# A minibinder for a Methanothrix PadR family transcriptional regulator

The target is a PadR family transcriptional regulator from Methanothrix.

Target sequence: MSLASVGGALIGEINLEQDDREEVLSRFVKPNKDILILSILGERPMCGYDLIKEIYRRYNVLLSQGAVYPILYSMVDDGILRSEYSRGNMRTKIYTLTPKGQEVMRRKIGKMVYALEYMLSFLKGSCSE

Starting binder: QSSEEFIEALRRFLRENFGEEAEEQLDAALEEEAEEAEEELTDEEIILGAALNFMSVFAKFNQ

Folding the sequences together gives this model.
Amino acid sequence: MSLASVGGALIGEINLEQDDREEVLSRFVKPNKDILILSILGERPMCGYDLIKEIYRRYNVLLSQGAVYPILYSMVDDGILRSEYSRGNMRTKIYTLTPKGQEVMRRKIGKMVYALEYMLSFLKGSCSE
Amino acid sequence: QSSEEFIEALRRFLRENFGEEAEEQLDAALEEEAEEAEEELTDEEIILGAALNFMSVFAKFNQ
Repeated sequence: MSLASVGGALIGEINLEQDDREEVLSRFVKPNKDILILSILGERPMCGYDLIKEIYRRYNVLLSQGAVYPILYSMVDDGILRSEYSRGNMRTKIYTLTPKGQEVMRRKIGKMVYALEYMLSFLKGSCSE
Repeated sequence: QSSEEFIEALRRFLRENFGEEAEEQLDAALEEEAEEAEEELTDEEIILGAALNFMSVFAKFNQ
């Protein structure tokens, strides 16, 4: 929530044309897949496919399974996520943030929001020099 | 002058939070974009490019 609103305010302060908004969103999403994955899973558990769909719905950026699943696997290995099978016939892994994952999410989002606010403050003239 | 001040502020942020390597990667990306431009960039284009490159470098170092 706060990540998206700060990003929107920054786009407005730069006086960005409507046509350029999709490019800006793409250039934000692709290098920040880990932060977005954490943010979305922080709202509710879901499988990797639903996560890819949710990123597409929010940002109009379609990430491949090859871009997303290795991150999920790494986060499980690091104890940031856990996975559980949902049901027998569907056998889909549902990913959930662990308590460690909640902490990592807060730290990464907090630093990103700080960086975005730093830029926004400068563009508004609050940060000179 | 505002685009130059903005870029210096971004460089300072990266240096203070991630060190000189992050700062240097921003500089390299900005130089490459300026060299590839077919026309002289406006201040607004420079600011947008700087913000986007900053976010890319930030994401790389904010592991």

Every structure and binding outcome described here is computed, not measured.

## Helix contacts and the binder's C-terminal end

Step 1 is Phe13→Gly + Glu33→Thr + Leu52→Lys. In the starting design, Phe13 lies against target Tyr114, Ala115 and Tyr118, Glu33 forms a salt bridge with target Arg27, and Leu52 meets target Val24 and Arg27. The variant shows much poorer predicted binding and is dropped. It has no reliable placement on the target. Losing a ring, breaking an ion pair and setting a positive charge beside arginine could each contribute.

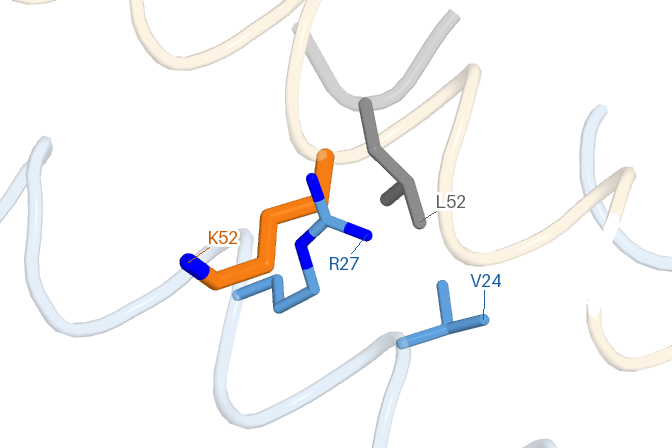
Leu52→Lys laid onto the earlier pose, with the old side chain in gray, the new one in orange and target Val24 and Arg27 in blue. In every panel, a dashed line is a polar contact in that particular model; some don't hold up in repeat predictions, and the text doesn't count them.

Step 2 is Ser2→Asn + Met55→Asp + Asn62→Glu. Ser2 has no lasting contact, Met55 nestles among target Phe28, Met112, Leu116 and Met119, and Asn62 hydrogen-bonds to target Lys108 and touches Lys111. Against the working design, the variant loses heavily on predicted affinity and is set aside. The complex is left uncertain. Burying aspartate among hydrophobic residues is a plausible cause, though that swap is not isolated.

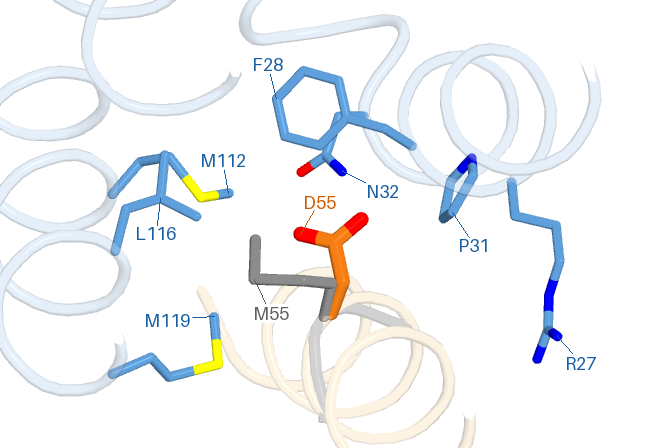
Met55→Asp laid onto the earlier pose, near target Phe28, Met112, Leu116 and Met119.

Step 3 is Asn62→Leu alone, at the binder residue whose backbone bonds to target Lys108, beside Lys111. The predicted outcome for engagement is a large loss, so asparagine stays. No dependable pose emerges. Leucine retains the backbone, so that bond does not explain the result, but a nonpolar side chain may sit badly between lysine tips.

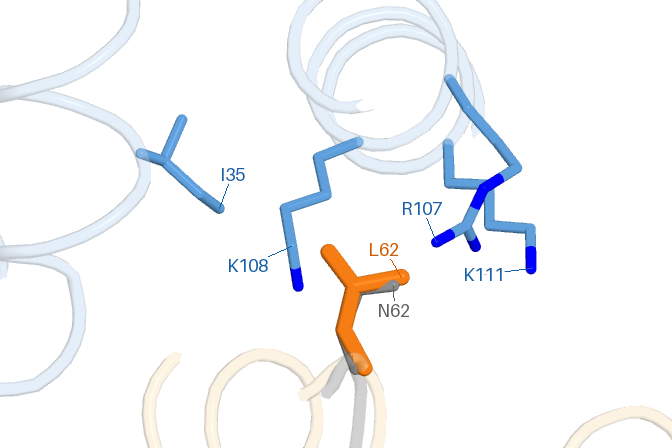
Asn62→Leu near target Ile35, Arg107, Lys108 and Lys111.

Step 4 is Gln1→Pro + Gly49→Ala + Ala59→Asn. Gln1 and Gly49 make no persistent contact, while Ala59, on helix 3, rests against target Pro31. With these swaps, engagement is expected to be enhanced, and the variant becomes the working design.

Pro1 now meets target Phe122 and Ser126, and Asn59 hydrogen-bonds to target Asn32 and Asp34 and touches Met112. Ala49 stays clear of the target but may steady its helix. Binder Ala51 gains target Met119 and binder Ser56 gains Pro31, while binder Leu52 loses Val24 and binder Gln63 loses its bond to Lys108. The amide at 59 seems well matched to its polar partners, but the gain belongs to the swaps as a group.

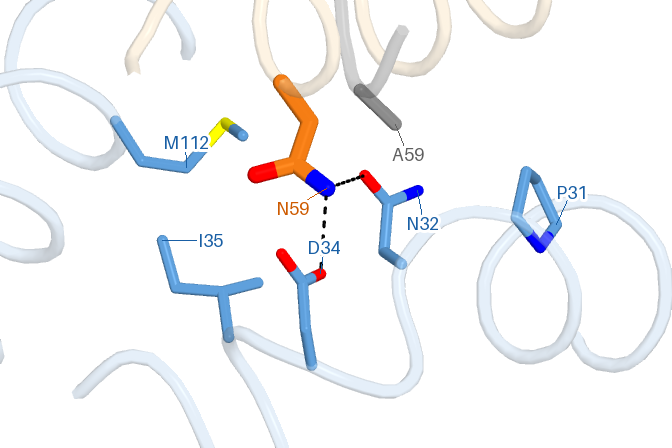
Ala59→Asn near target Pro31, Asn32, Asp34, Ile35 and Met112.

## Around the target's C-terminal helix and Ile14

Step 5 is Phe13→Leu + Leu52→Ile + Phe54→His. Phe13 covers target Tyr114, Ala115 and Tyr118, Leu52 adjoins target Arg27 and Phe28, and Phe54 lies over target Ala115 and Met119. The set seems to hurt predicted binding severely and is discarded. The binder has no well-defined position. Giving up both phenyl rings may weaken its hold on this helix, although the isoleucine could also be responsible.

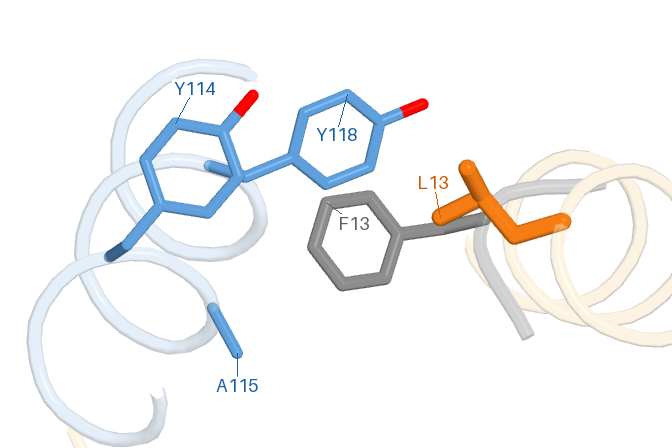
Phe13→Leu laid onto the earlier pose, beside target Tyr114, Ala115 and Tyr118.

Step 6 repeats Asn62→Leu in the updated binder, where the asparagine side chain bonds to the backbone of target Lys108 and leans on Lys111. The computed outcome is a steep decline, and the swap is not kept. The pose is again unresolved. Leucine cannot supply that side-chain hydrogen bond, which offers a more specific explanation.

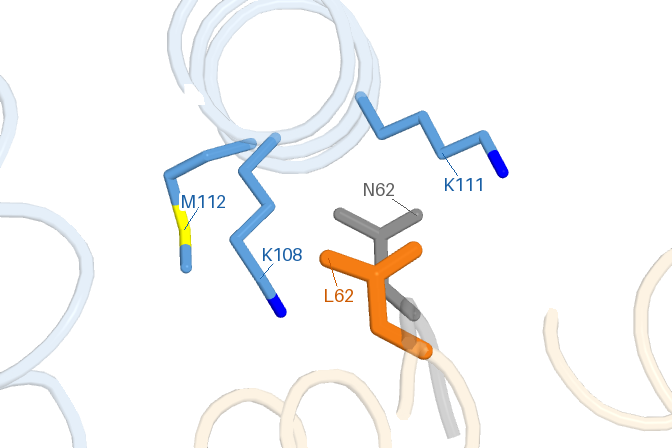
Asn62→Leu near target Lys108, Lys111 and Met112.

Step 7 is Phe54→Trp, enlarging the binder ring that covers target Ala115 and Met119. The variant shows far weaker modelled binding, and phenylalanine remains. No trustworthy complex forms. An alanine lets a partner approach its helix closely, and the resulting space may be too tight for an indole.

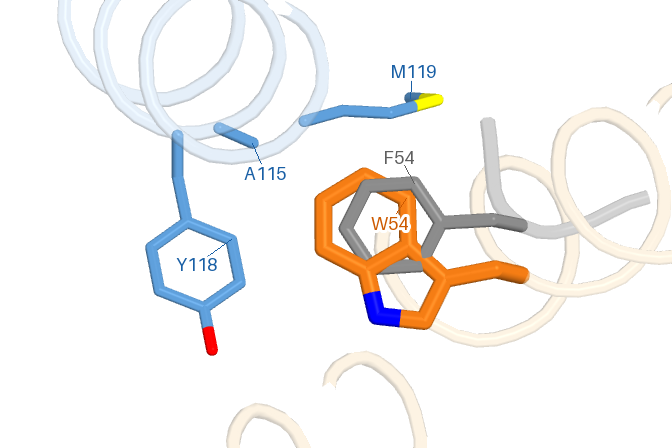
Phe54→Trp beside target Ala115, Tyr118 and Met119.

Step 8 is Leu48→Ile, at a helix 3 residue that touches target Val24. The variant loses to the working design on predicted affinity and is passed over. Ile48 meets target Ile14 instead, binder Asn59 picks up target Ile35, and binder Phe54 loses target Met119. Branching closer to the backbone may shift how the helix sits, disturbing a contact farther along.

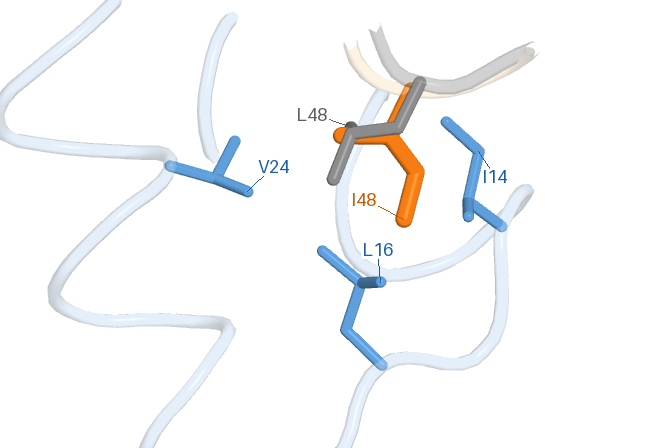
Leu48→Ile near target Ile14, Leu16 and Val24.

Step 9 is Ala51→Met, lengthening a small binder side chain that touches target Met119. The modelled result for engagement is a loss, so alanine is retained. Met51 keeps that contact and reaches target Leu10, Ile14 and Leu123. The added hydrophobic contacts do not account for a decline; crowding or the cost of fixing a flexible chain might.

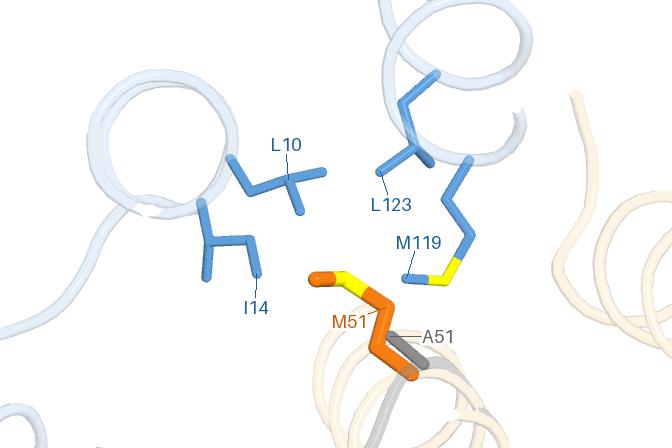
Ala51→Met among target Leu10, Ile14, Met119 and Leu123.

Step 10 is Phe54→Tyr, adding a hydroxyl to the ring over target Ala115 and Met119. If the binder takes on this swap, its engagement is predicted to be badly impaired, and the working design stands. The variant finds no convincing pose. As with tryptophan, the site may lack room for extra atoms or a partner for a polar group.

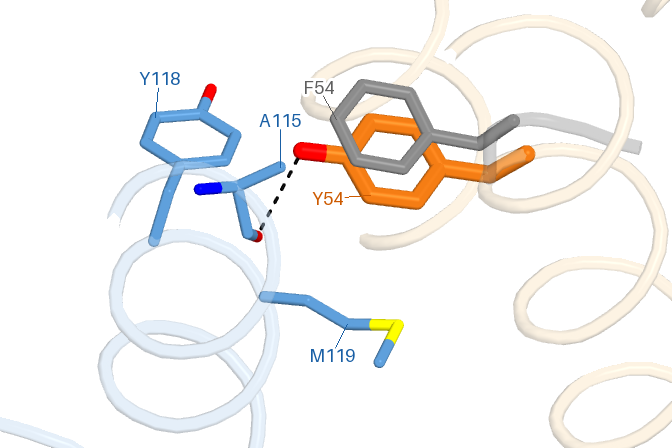
Phe54→Tyr beside target Ala115, Tyr118 and Met119.

## The polar contacts of helix 3

Step 11 is Asn59→Trp, replacing the binder residue that hydrogen-bonds to target Asn32 and Asp34 and touches Met112. The swap appears to hurt computed binding greatly and is rejected. Its placement on the target is unreliable. Tryptophan cannot reproduce the amide's bonding geometry, and since the starting design accommodates alanine here, bulk is probably part of the problem.

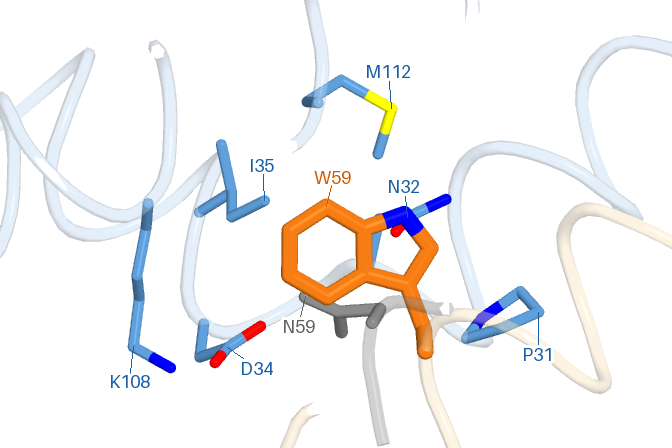
Asn59→Trp near target Pro31, Asn32, Asp34, Ile35 and Met112.

Step 12 is Asn53→His, at a binder position that only grazes target Arg27. The predicted outcome is an improvement, and the swap joins the working design. His53 has the same marginal contact, while binder Asn59 trades its close fit against target Asn32 for one against Ile35, keeping its hydrogen bonds. These small shifts do not clearly explain the gain.

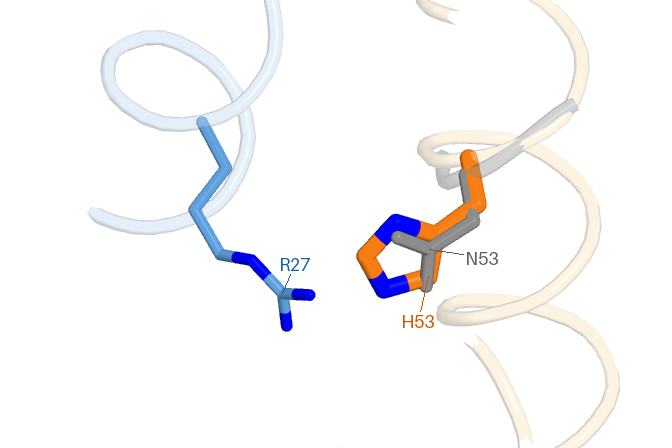
Asn53→His near target Arg27.

Step 13 applies Asn62→Leu to the His53 design, where Asn62 still bonds to the backbone of target Lys108 and touches Lys111. The variant shows much poorer predicted binding and goes no further. Once more the complex is poorly defined. The same result in three backgrounds suggests that this site needs a polar side chain.

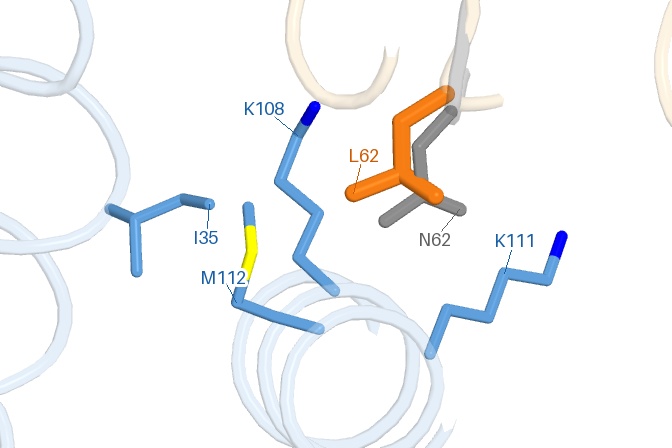
Asn62→Leu near target Ile35, Lys108, Lys111 and Met112.

## The hydrophobic face of helix 3

Step 14 is Phe54→Leu, putting a smaller, nonaromatic group over target Ala115 and Met119. Against the working design, it loses by a wide margin on computed affinity and is abandoned. No clear pose results. Since larger and smaller replacements both fare badly, the site probably depends on the size and flat, nonpolar shape of phenylalanine.

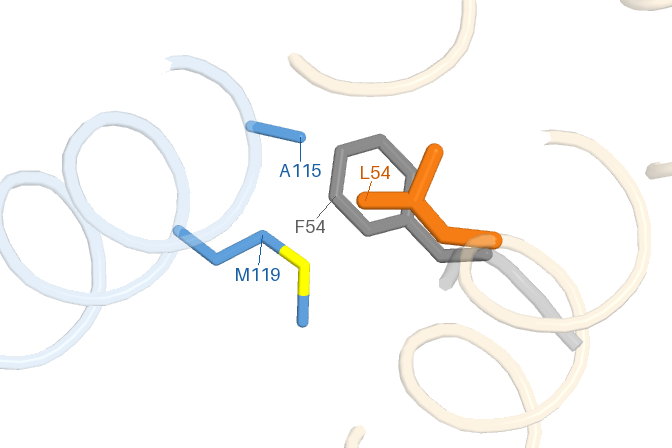
Phe54→Leu beside target Ala115 and Met119.

Step 15 is Ile47→Val, trimming a carbon from a binder residue that rests on target Ile14. The expected effect on engagement is a large loss, and isoleucine stays. Val47 merely brushes target Leu123, and neighboring binder Leu48 also loses touch with Ile14. The longer side chain seems necessary to hold this end of the helix against that patch.

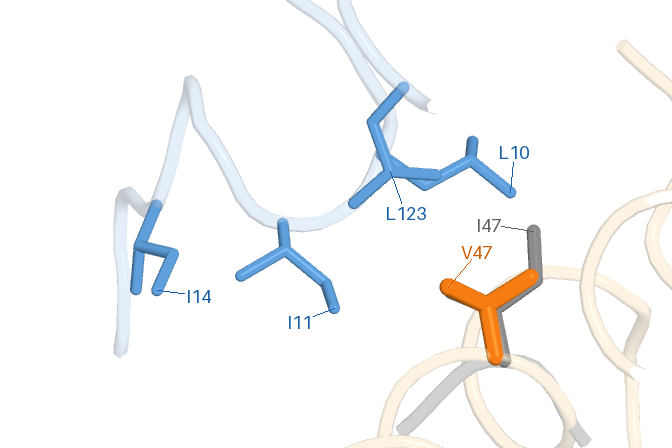
Ile47→Val near target Leu10, Ile11, Ile14 and Leu123.

Step 16 is Phe58→Val, removing a binder ring that contacts target Lys111, Met112 and Ala115. Engagement is predicted to be enhanced, and this becomes the working design. Val58 keeps Met112 and Ala115 but leaves Lys111, which now hydrogen-bonds to binder Asn17 and meets binder Phe18. Binder Asn62 settles against target Lys108, while binder Ser56 loses target Pro31. The smaller side chain may free the lysine to reach helix 1 while preserving the useful hydrophobic contact.

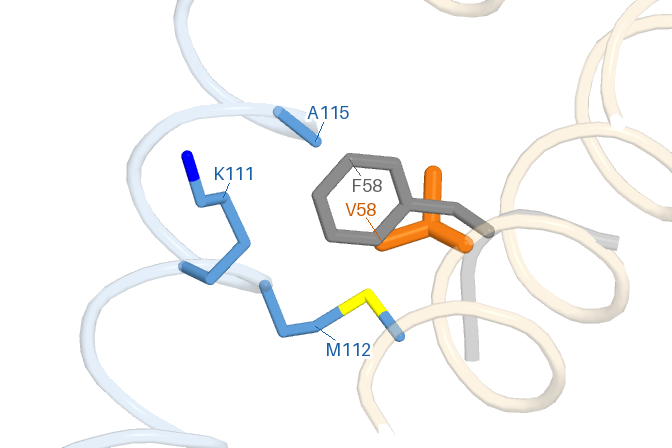
Phe58→Val beside target Lys111, Met112 and Ala115.

Step 17 is Leu52→Phe, at the binder residue lying against target Arg27 and Phe28. The swap seems to hurt modelled binding sharply and is not adopted. Phe52 keeps both partners and adds target Leu10 and Val24, but binder Met55 loses target Val6. The ring may be wedging itself in at the expense of the surrounding fit, though the contacts alone hardly explain so large a drop.

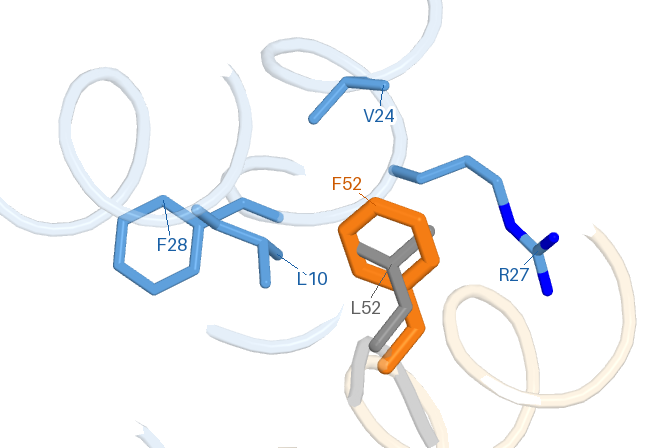
Leu52→Phe among target Leu10, Val24, Arg27 and Phe28.

Step 18 is Phe6→Tyr + Met55→Thr + Asn62→Glu. Phe6 meets target Met119, Phe122 and Leu123; Met55 reaches target Val6, Phe28, Met112, Leu116 and Met119; and Asn62 bonds to target Arg107 and Lys108 and touches Lys111. The predicted outcome is a decline, leaving the working design unchanged.

Tyr6 keeps the same neighbors, but Thr55 retains only Phe28 and Met112, and Glu62 just skims Lys111. New backbone hydrogen bonds link binder Val58 to target Lys111 and binder Asn59 to target Lys108, while binder Asn17 loses its bond to Lys111. An underfilled pocket at 55 and the lost bonds at 62 are both plausible costs, and they cannot be separated here.

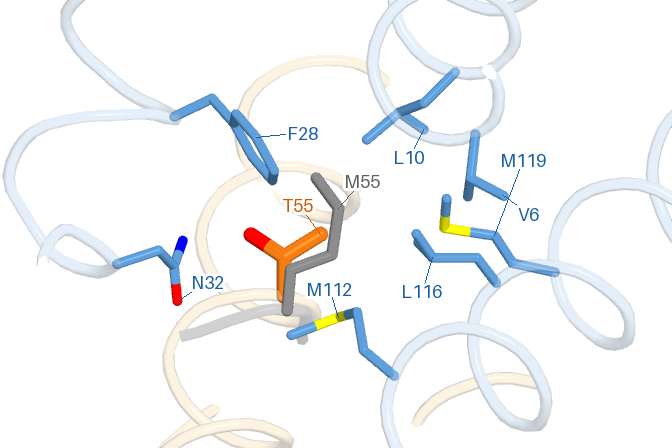
Met55→Thr among target Val6, Phe28, Met112, Leu116 and Met119.

## What the predictions favor

The best design overall comes from step 16 and carries Gln1→Pro + Gly49→Ala + Asn53→His + Phe58→Val + Ala59→Asn. Its interface is modelled with confidence, and its predicted binding is far better than that of the start.

Final binder: PSSEEFIEALRRFLRENFGEEAEEQLDAALEEEAEEAEEELTDEEIILAAALHFMSVVNKFNQ

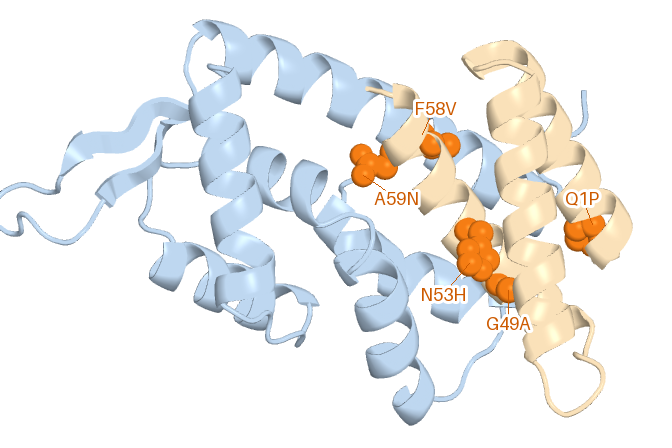
The final complex, with the target in pale blue, the binder in pale orange and side chains that differ from the start as orange spheres.

The predictions favor a closely fitted hydrophobic face on binder helix 3. Single swaps support phenylalanine at 54 over target Ala115 and Met119, isoleucine at 47 against target Ile14, leucine at 48 and 52, and small side chains at 51 and 58. Met55 fills the pocket around target Phe28, Met112 and Leu116, and binder Phe6 and Phe13 cover the target helix from Tyr114 to Leu123, although these three are only changed alongside other swaps.

At the edges, the models favor compact polar groups: binder Asn59 for target Asn32 and Asp34, and binder Asn62 for the backbone of target Lys108. Binder Asn17 also bonds to target Lys111, and binder Glu33 pairs with target Arg27. His53 is favored for reasons that remain unclear.

The predictions argue against replacing Phe54, shortening Ile47, putting leucine at 62, or adding bulk at 51, 52 or 59. On this target, a side chain that reaches more residues can still lower predicted affinity, so its fit with its neighbors is the better guide.